A nanobody against a DUF4160 protein, mutation by mutation

Our starting design was a nanobody of 119 residues, seated against a strand and a neighbouring helical surface of a DUF4160 domain-containing protein from Leptolyngbyaceae. Every structure here was computed, and every rise, fall or tie in binding was an estimate rather than a measurement.

The target: MGNVLTADGFRFFMPSNDHEPNHVHVEKGEFATKIDISGDQAILMKGEESKRTAKDPKLRKKALRLANTYLQTLKEEWRLRQ

The starting nanobody: QVQLQESGGGLVQAGGSLRLSCAASGSTSIALFMGWYRQAPGKLRELVAAIHKSGSTTYADSVKGRFTISRDNAKNTVYLQMNSLKAEDTAVYYCNALYRGSGNIQEYWGQGTQVTVSS

The two are predicted to dock like this:
């Protein structure tokens, strides 16, 4: 599962086909979370709000903003990797 | 390696119009995403407008109804028509684009063009 996109120091990865909603992993330094890209907005995956690695509110906000900016592109890349 | 070149910036009076252009060179493929960001001194860089390969568009609330993004895929160029300009629109405007590389999506940025709106 390789890097899909790097933007503003955030690295976005797509998992292998699995049982979760369409999502991307995002990392920057110790910050790490999963973002649901299945809907009309990119939002944190269920349960991610309480994870230690996703607590930094500035990094969380930036990661969500980038995912929303590139949402259609991330959705298309997800489909191509299936 | 893609290079992005902005043009069309300058000084304009409030209420006026400018048209920014951003031409991509170094790729024969169509960009997955082309967008305009802006950054004023002391402020964070913000997305102004974006256009996807599909043609769908997104705008910041502060520019809706005044700015229009469009693209010409044959020329690998994105445009930003900026009407009814306000002092608050003063910023360096940056073009960015996403292109499919050989295993990932690659992000590119232009050097920026200054837009100054005088009152």
């Amino acid at each position: 599962m390789g890097n899909v996109l790097t933007a503003d120091g955030f690295r976005f990865f797509m998992p292998s086909n699995d049982h979760e909603p369409n999502h991307v992993h995002v990392e920057k330094g110790e910050f790490a979370t999963k973002i649901d890209i299945s809907g009309d907005q990119a939002i944190l995956m269920k349960g991610e709000e309480s994870k230690r690695t996703a607590k930094d509110p500035k990094l969380r906000k930036k990661a969500l903003r980038l995912a929303n900016t590139y949402l259609q592109t991330l959705k298309e890349e997800w489909r191509l990797r299936q | 390696q893609v290079q992005l070149q902005e043009s069309g910036g300058g000084l304009v009076q409030a209420g006026g119009s400018l048209r920014l252009s951003c031409a991509a060179s170094g790729s024969t493929s169509i960009a997955l995403f082309m967008g305009w960001y802006r950054q004023a001194p002391g402020k964070l860089r913000e997305l102004v407008a974006a256009i996807h390969k599909s043609g769908s568009t997104t705008y910041a609330d502060s520019v809706k109804g005044r700015f229009t993004i469009s693209r010409d895929n044959a020329k690998n160029t994105v445009y930003l028509q900026m009407n009814s300009l306000k002092a608050e629109d003063t910023a360096v405007y940056y073009c960015n684009a996403l292109y499919r590389g050989s295993g990932n999506i690659q992000e590119y940025w232009g050097q920026g063009t200054q837009v100054t709106v005088s009152s």

Residues are numbered sequentially along each chain, not by an antibody scheme. The nanobody's CDR3 lay along the target's strand, V4 to A7, and also reached its helical residues Y70, T73, E77 and R81. CDR1 rested against the target's T69, Y70 and T73, while CDR2 hydrogen-bonded to its Q72. Each candidate was made by mutating the reference, meaning the best nanobody so far, and was compared with it.

1. We begin with R100->H, in CDR3, where the arginine formed a salt bridge with the target's E77. The mutation rendered the binder far less sticky in the prediction. Histidine only grazed the target's E77 and L80. Being shorter and mostly uncharged, it probably could not stand in for arginine opposite a carboxylate.

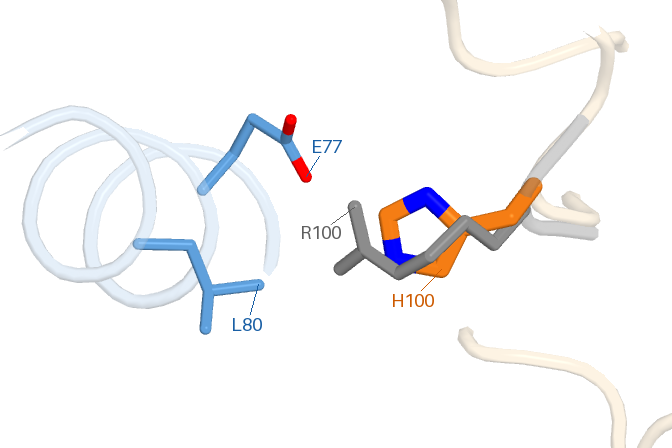
R100->H near the target's E77 and L80, with the old side chain in gray, the new one in orange and target residues in blue. Only one of the repeated predictions is pictured each time, with dashes for its possible hydrogen bonds; the description keeps to bonds found in a majority of the models.

2. E107->I replaced a CDR3 glutamate that lay against the target's A7 and hydrogen-bonded to its Y70. The predicted outcome was a large loss. Isoleucine merely brushed the target's T6, A7 and Y70, and although the binder's Y37 and I105 gained contacts, its L32, F33 and S54 gave some up. A hydrocarbon side chain cannot accept a hydrogen bond from tyrosine, which may have unsettled the wider fit.

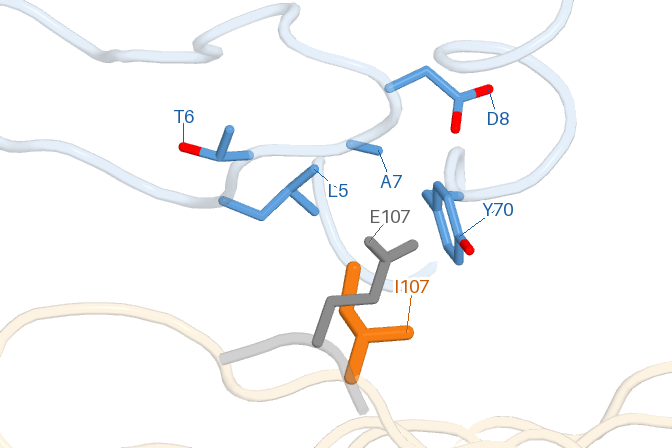
E107->I beside target residues L5 to D8 and Y70.

3. L98->I altered the CDR3 leucine that nestled against the target's Y70 and T73. Here the mutation sharply lowered predicted binding, and the nanobody could no longer be placed with confidence. Isoleucine has the same atoms as leucine but branches closer to the backbone, so this spot seemed to care about shape as well as greasiness.

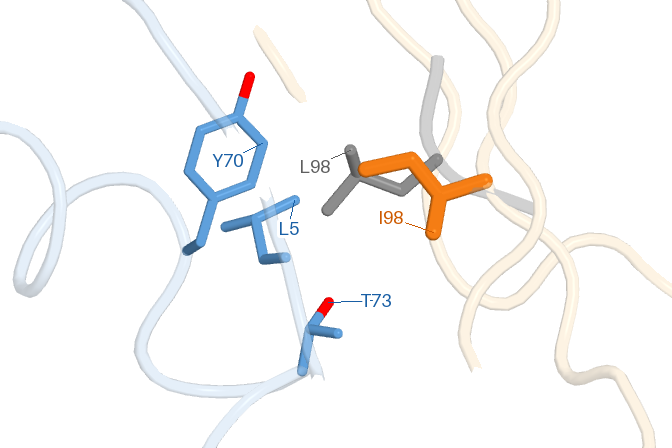
L98->I with the target's L5, Y70 and T73.

4. L32->I made the same exchange in CDR1, where the leucine leaned on the target's T73. The variant's modelled binding fell far short of the reference, and no reliable arrangement of the complex emerged. That modest original contact does not explain so large an effect.

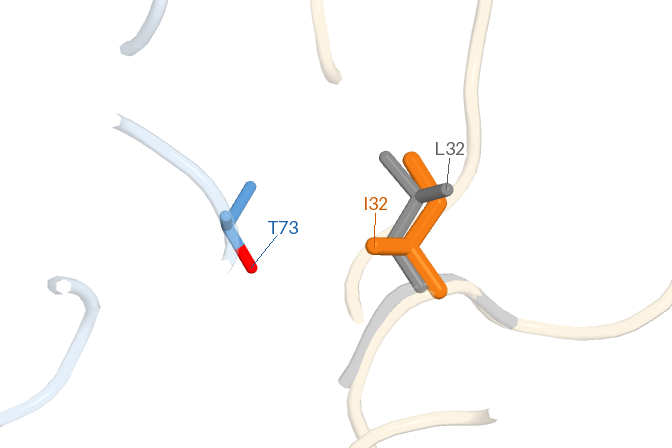
L32->I next to the target's T73.

5. This candidate combined N104->V, I105->L and Q106->H in CDR3. N104 had touched the target's V4, and Q106 had no lasting contact. I105 had bonded backbone to backbone with V4, its side chain against the target's L5 and E77. Together the mutations strengthened predicted binding, and the candidate became the reference.

V104 now lay against the target's N3 and L5, and H106 skimmed its T6. L105 kept the isoleucine's contacts and extended the backbone pairing to T6, while the binder's L98 traded the target's T73 for L5. Longer strand pairing with more hydrophobic cover on L5 was a plausible cause, though no one mutation could take the credit.

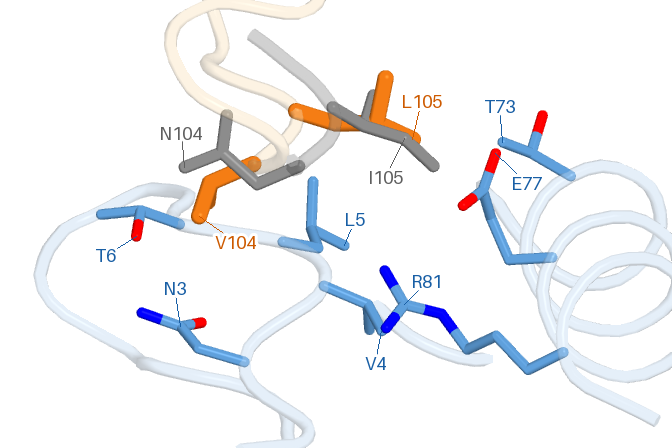
I105->L and N104->V with target residues N3 to T6, T73, E77 and R81.

6. Next came H52->G, S54->F and S56->D in CDR2. In this reference, H52 rested on the target's Q72 and T73, S54 just reached Q72, and S56 hydrogen-bonded to it. The candidate was predicted to be about as sticky as the reference, which we kept. G52 held no contact, F54 grazed the target's E76, and D56 grazed Q72. Those CDR2 contacts apparently mattered little, unless the changes offset one another.

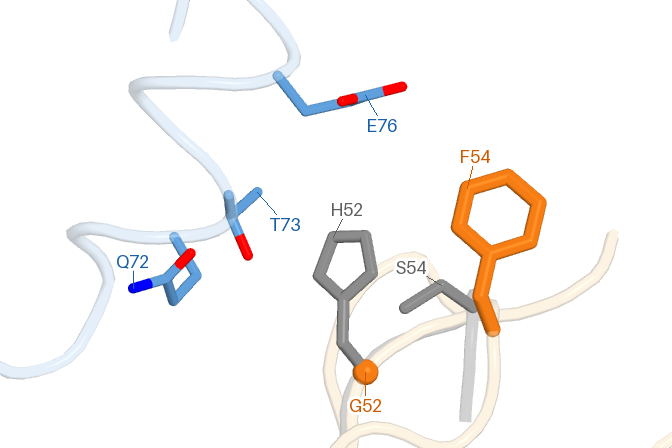
H52->G and S54->F near the target's Q72, T73 and E76.

7. L98->V changed the leucine that now sat against the target's L5 and Y70. The computed outcome was a heavy loss, with no trustworthy placement of the binder. Valine is shorter and, like isoleucine, branches early, so it may have failed to span the gap between strand and helix.

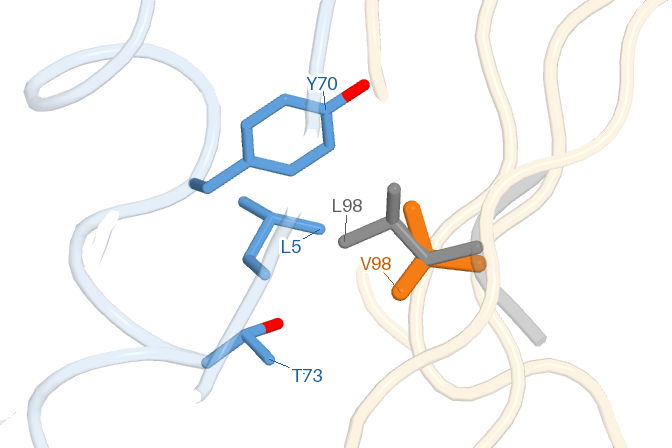
L98->V among the target's L5, Y70 and T73.

8. L98->F put an aromatic ring in place of that same leucine, between the target's L5 and Y70. This lowered predicted binding steeply, and again the position of the binder was uncertain. With smaller, equal-sized and larger side chains all faring badly, the likely reading was a space closely matched to leucine.

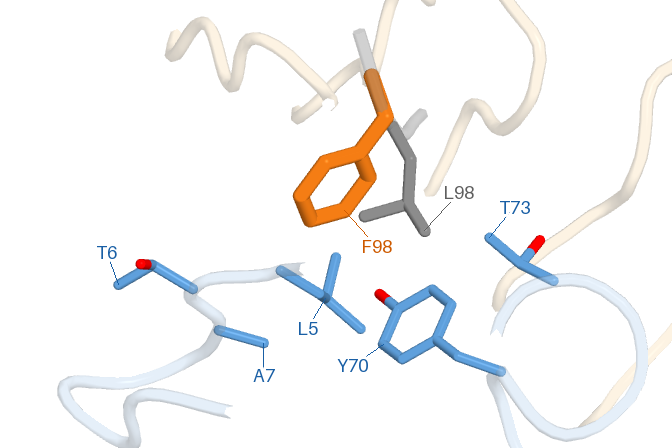
L98->F with the target's L5, T6, A7, Y70 and T73.

9. M34->S changed a CDR1 residue with no persistent contact to the target. The variant's predicted binding outperformed the reference, and it became the new one. Serine stayed clear of the target too, but the binder's H52 regained a hydrogen bond to the target's Q72. This position usually faces into a nanobody's core, so a smaller residue may have let the loops settle differently. The contacts alone did not establish the cause.

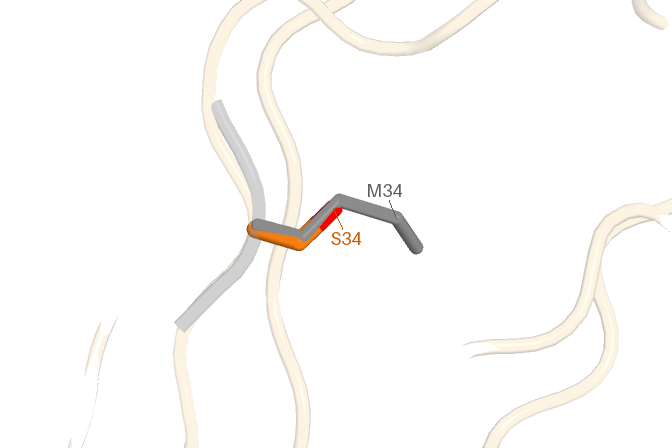
M34->S, with no target residue close enough to be drawn.

10. H106->P replaced the CDR3 histidine that lightly touched the target's T6. The mutation greatly weakened modelled binding. Proline made no lasting contact, and the binder's S56 and N96 lost their hydrogen bonds to the target's Q72 and Y70. The binder's H52 switched from Q72 to T73, and its L105 gained contact with V4. Proline restricts the backbone and has no amide hydrogen, which probably suited this strand-like stretch poorly.

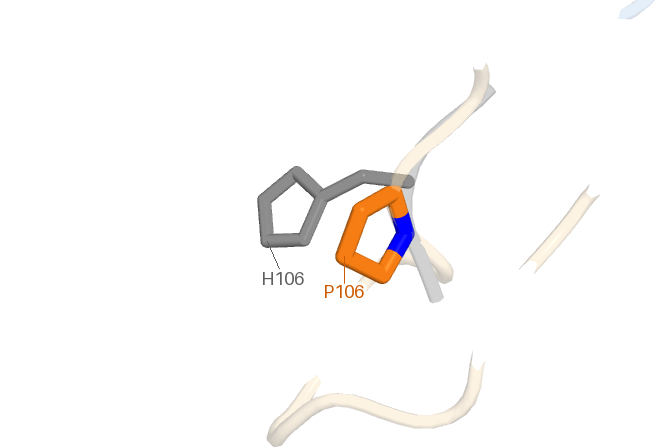
H106->P, with the old binder laid onto the new pose and no target residue near enough to be drawn.

11. This candidate joined H52->F, V104->S and L105->A. H52 had lain against the target's Q72 and hydrogen-bonded to it, and V104 had covered N3 and L5. L105 had paired with the backbone of V4 and T6 while touching L5 and E77. The set made the binder much less sticky in the prediction.

F52 still touched Q72 but could not hydrogen-bond, S104 met N3 and V4 instead of L5, and A105 kept the backbone pairing and L5 but lost E77. The binder's G103 and E107 also lost bonds to the target's R81 and D8. Thinner hydrophobic cover was one possible cause, but the mutations were not tested separately.

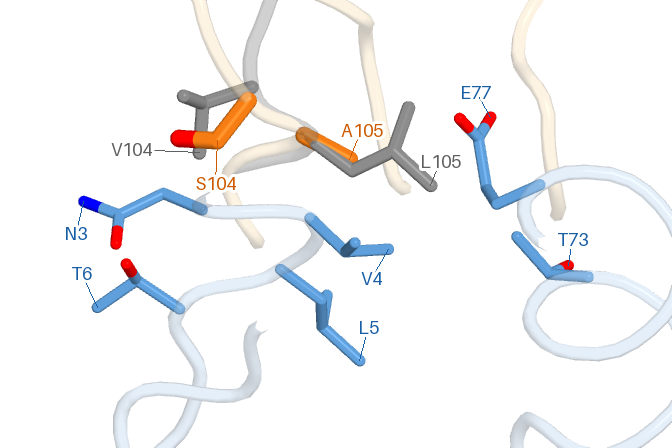
L105->A and V104->S with target residues N3 to T6, T73 and E77.

12. G103->Y changed a CDR3 glycine whose backbone hydrogen-bonded to the target's R81. Against the reference, the predicted result was a large loss. The bond to R81 survived, but the binder's E107 lost its backbone pairing with the target's T6. Glycine permits turns that other residues resist, so tyrosine may have strained the loop.

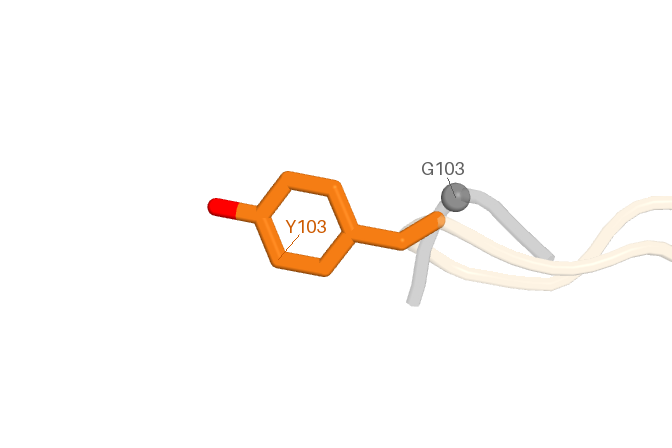
G103->Y, with no target residue within drawing range.

13. S54->N, S56->V and L98->Y came together. Both serines had hydrogen-bonded to the target's Q72, and the leucine had bridged its L5 and Y70. The combination drove predicted binding far down.

N54 and V56 touched Q72 without bonding, while Y98 kept the leucine's partners and added a hydrogen bond to the backbone of the target's T6. The whole nanobody shifted: its L32, Y37 and L47 found new contacts, while H52, N96 and V104 lost old ones. A ring too bulky for position 98 would fit the phenylalanine result, although the CDR2 mutations may have contributed.

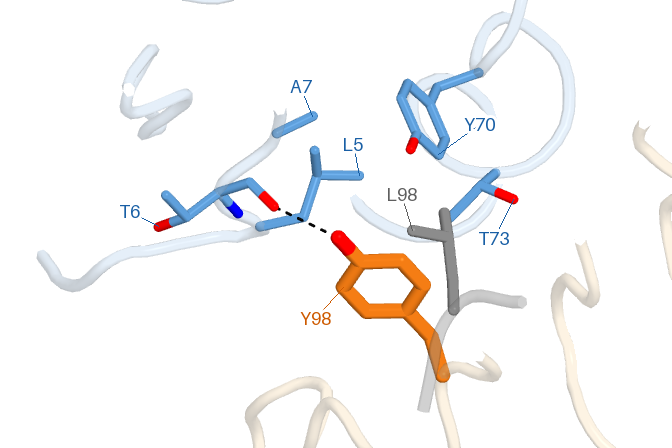
L98->Y beside the target's L5, T6, A7, Y70 and T73.

14. H52->Q replaced the CDR2 histidine that rested on the target's Q72 and hydrogen-bonded to it. The variant's computed binding surpassed the reference, and we carried it forward. Glutamine bonded to the target's T73 instead, and the binder's S56 let go of Q72. The flexible amide may have suited the threonine hydroxyl, and bonding to Q72 again looked dispensable.

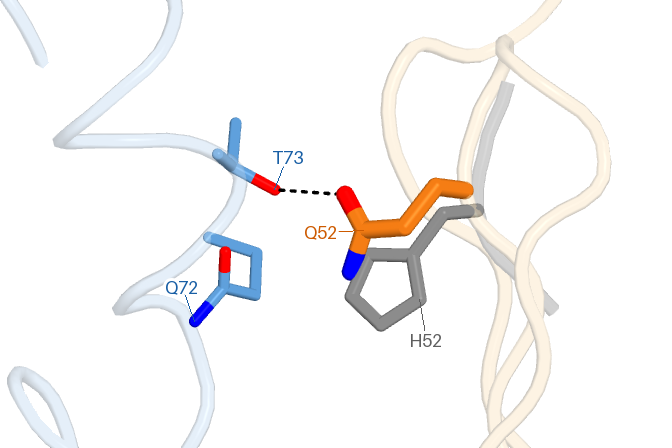
H52->Q near the target's Q72 and T73.

15. Then came Q52->K, L98->E and L105->I. Q52 had bonded to the target's T73, L98 had sat against L5 and Y70, and L105 had paired with the strand while touching L5 and E77. These mutations severely weakened predicted binding and left no dependable model of the complex. A charge in the hydrophobic space at 98 was a natural suspect, since the starting design had accommodated I105, but the effects could not be separated.

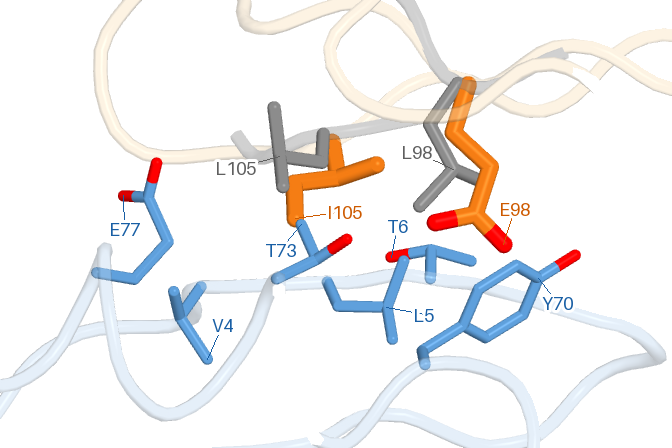
L105->I and L98->E, with the variant laid onto the earlier design's pose, near the target's V4, L5, T6, Y70, T73 and E77.

16. R100->N changed the arginine that formed a salt bridge with the target's E77 and also lay close to its like-charged R81. The binder came out less sticky in the prediction. Asparagine held no contact with the target. As with histidine, the salt bridge was gone, and it was apparently worth more than any relief from repulsion.

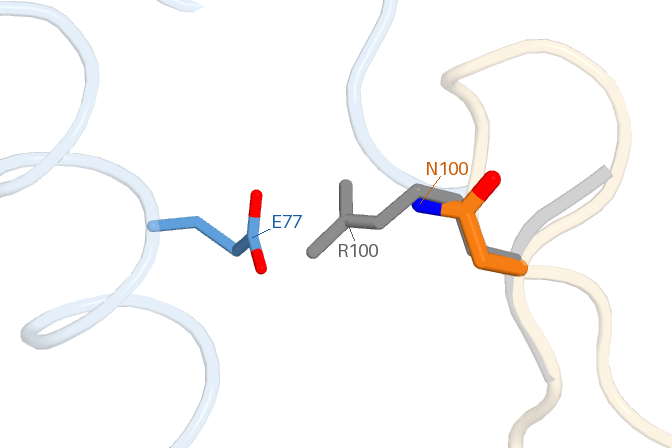
R100->N opposite the target's E77.

17. This candidate carried L32->V, F33->W and V104->L. L32 had been only faintly in touch with the target's T73 and E77, F33 had lain on T69 and Y70, and V104 on N3 and L5. The predicted outcome was a loss. V32 still brushed T73, W33 kept the same partners, and L104 added the target's V4. Such similar contacts explained neither the decline nor which mutation caused it.

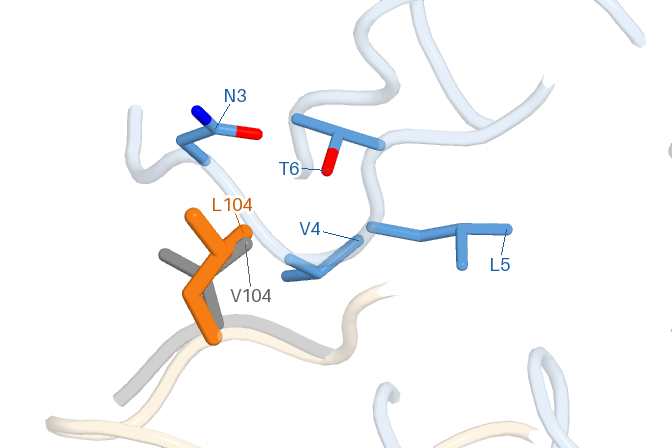
V104->L along target residues N3 to T6.

18. F33->M replaced the CDR1 ring that lay across the target's T69 and Y70. It lowered modelled binding by a wide margin. Methionine kept Y70 but lost T69, and new contacts from the binder's L98 to T73 and E107 to Y70 did not compensate. A broad, flat ring probably covered this helical patch better than a flexible chain.

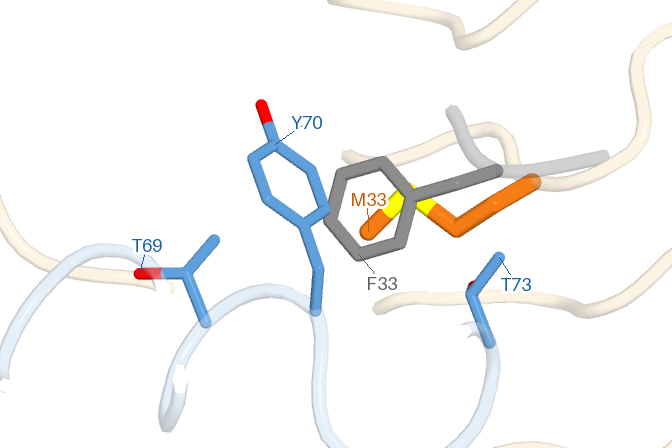
F33->M against the target's T69, Y70 and T73.

19. L105->R changed the CDR3 leucine that paired with the backbone of the target's V4 and T6 and leaned on its L5 and E77. The variant's predicted binding badly underperformed the reference, and no convincing docked position was found. Although E77 offered an opposite charge, a long, charged side chain probably fitted poorly beside the hydrophobic L5.

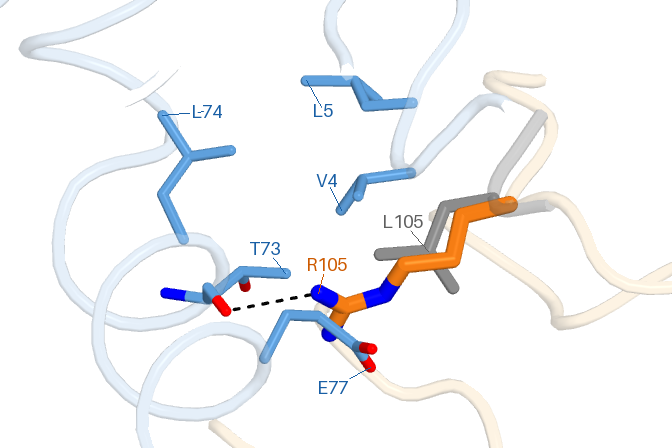
L105->R with the target's V4, L5, T73, L74 and E77.

The best design overall was candidate 14, carrying M34->S, H52->Q, N104->V, I105->L and Q106->H. It was predicted to bind far better than the starting nanobody, with a confidently modelled interface.

Its sequence: QVQLQESGGGLVQAGGSLRLSCAASGSTSIALFSGWYRQAPGKLRELVAAIQKSGSTTYADSVKGRFTISRDNAKNTVYLQMNSLKAEDTAVYYCNALYRGSGVLHEYWGQGTQVTVSS

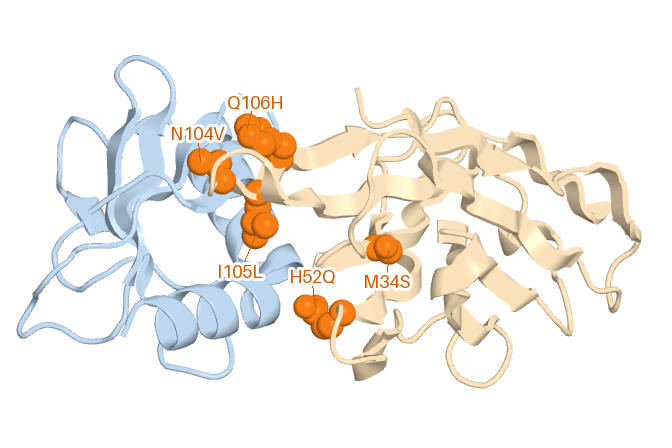
The whole final complex, with the target in pale blue, the binder in pale orange and the side chains that differ from the start as orange spheres.

So what did this target want? The predictions favored a CDR3 that paired with the target's strand at V4 and T6, through the backbone of binder residues 105 and 107, while covering the target's L5 with hydrophobic side chains. Leucine at 98 bridged L5 and Y70, and every replacement fared badly. Valine at 104 and leucine at 105 completed that cover, although they arrived as a group with histidine at 106.

Around this core, the predictions favored a phenylalanine ring at binder position 33 over the target's T69 and Y70, and arginine at 100 facing its E77. Hydrogen bonds to the target's Y70 came from the binder's N96, which was never varied, and E107. CDR2 seemed more forgiving, with glutamine at 52 preferred and bonds to the target's Q72 optional. Serine was favored over methionine at 34, away from the interface.

The changes to avoid, on these predictions, were reshaping the binder's L98, putting isoleucine at 32 or arginine at 105, giving up the ring at 33 or the polar partners at 100 and 107, and constraining CDR3 with tyrosine at 103 or proline at 106.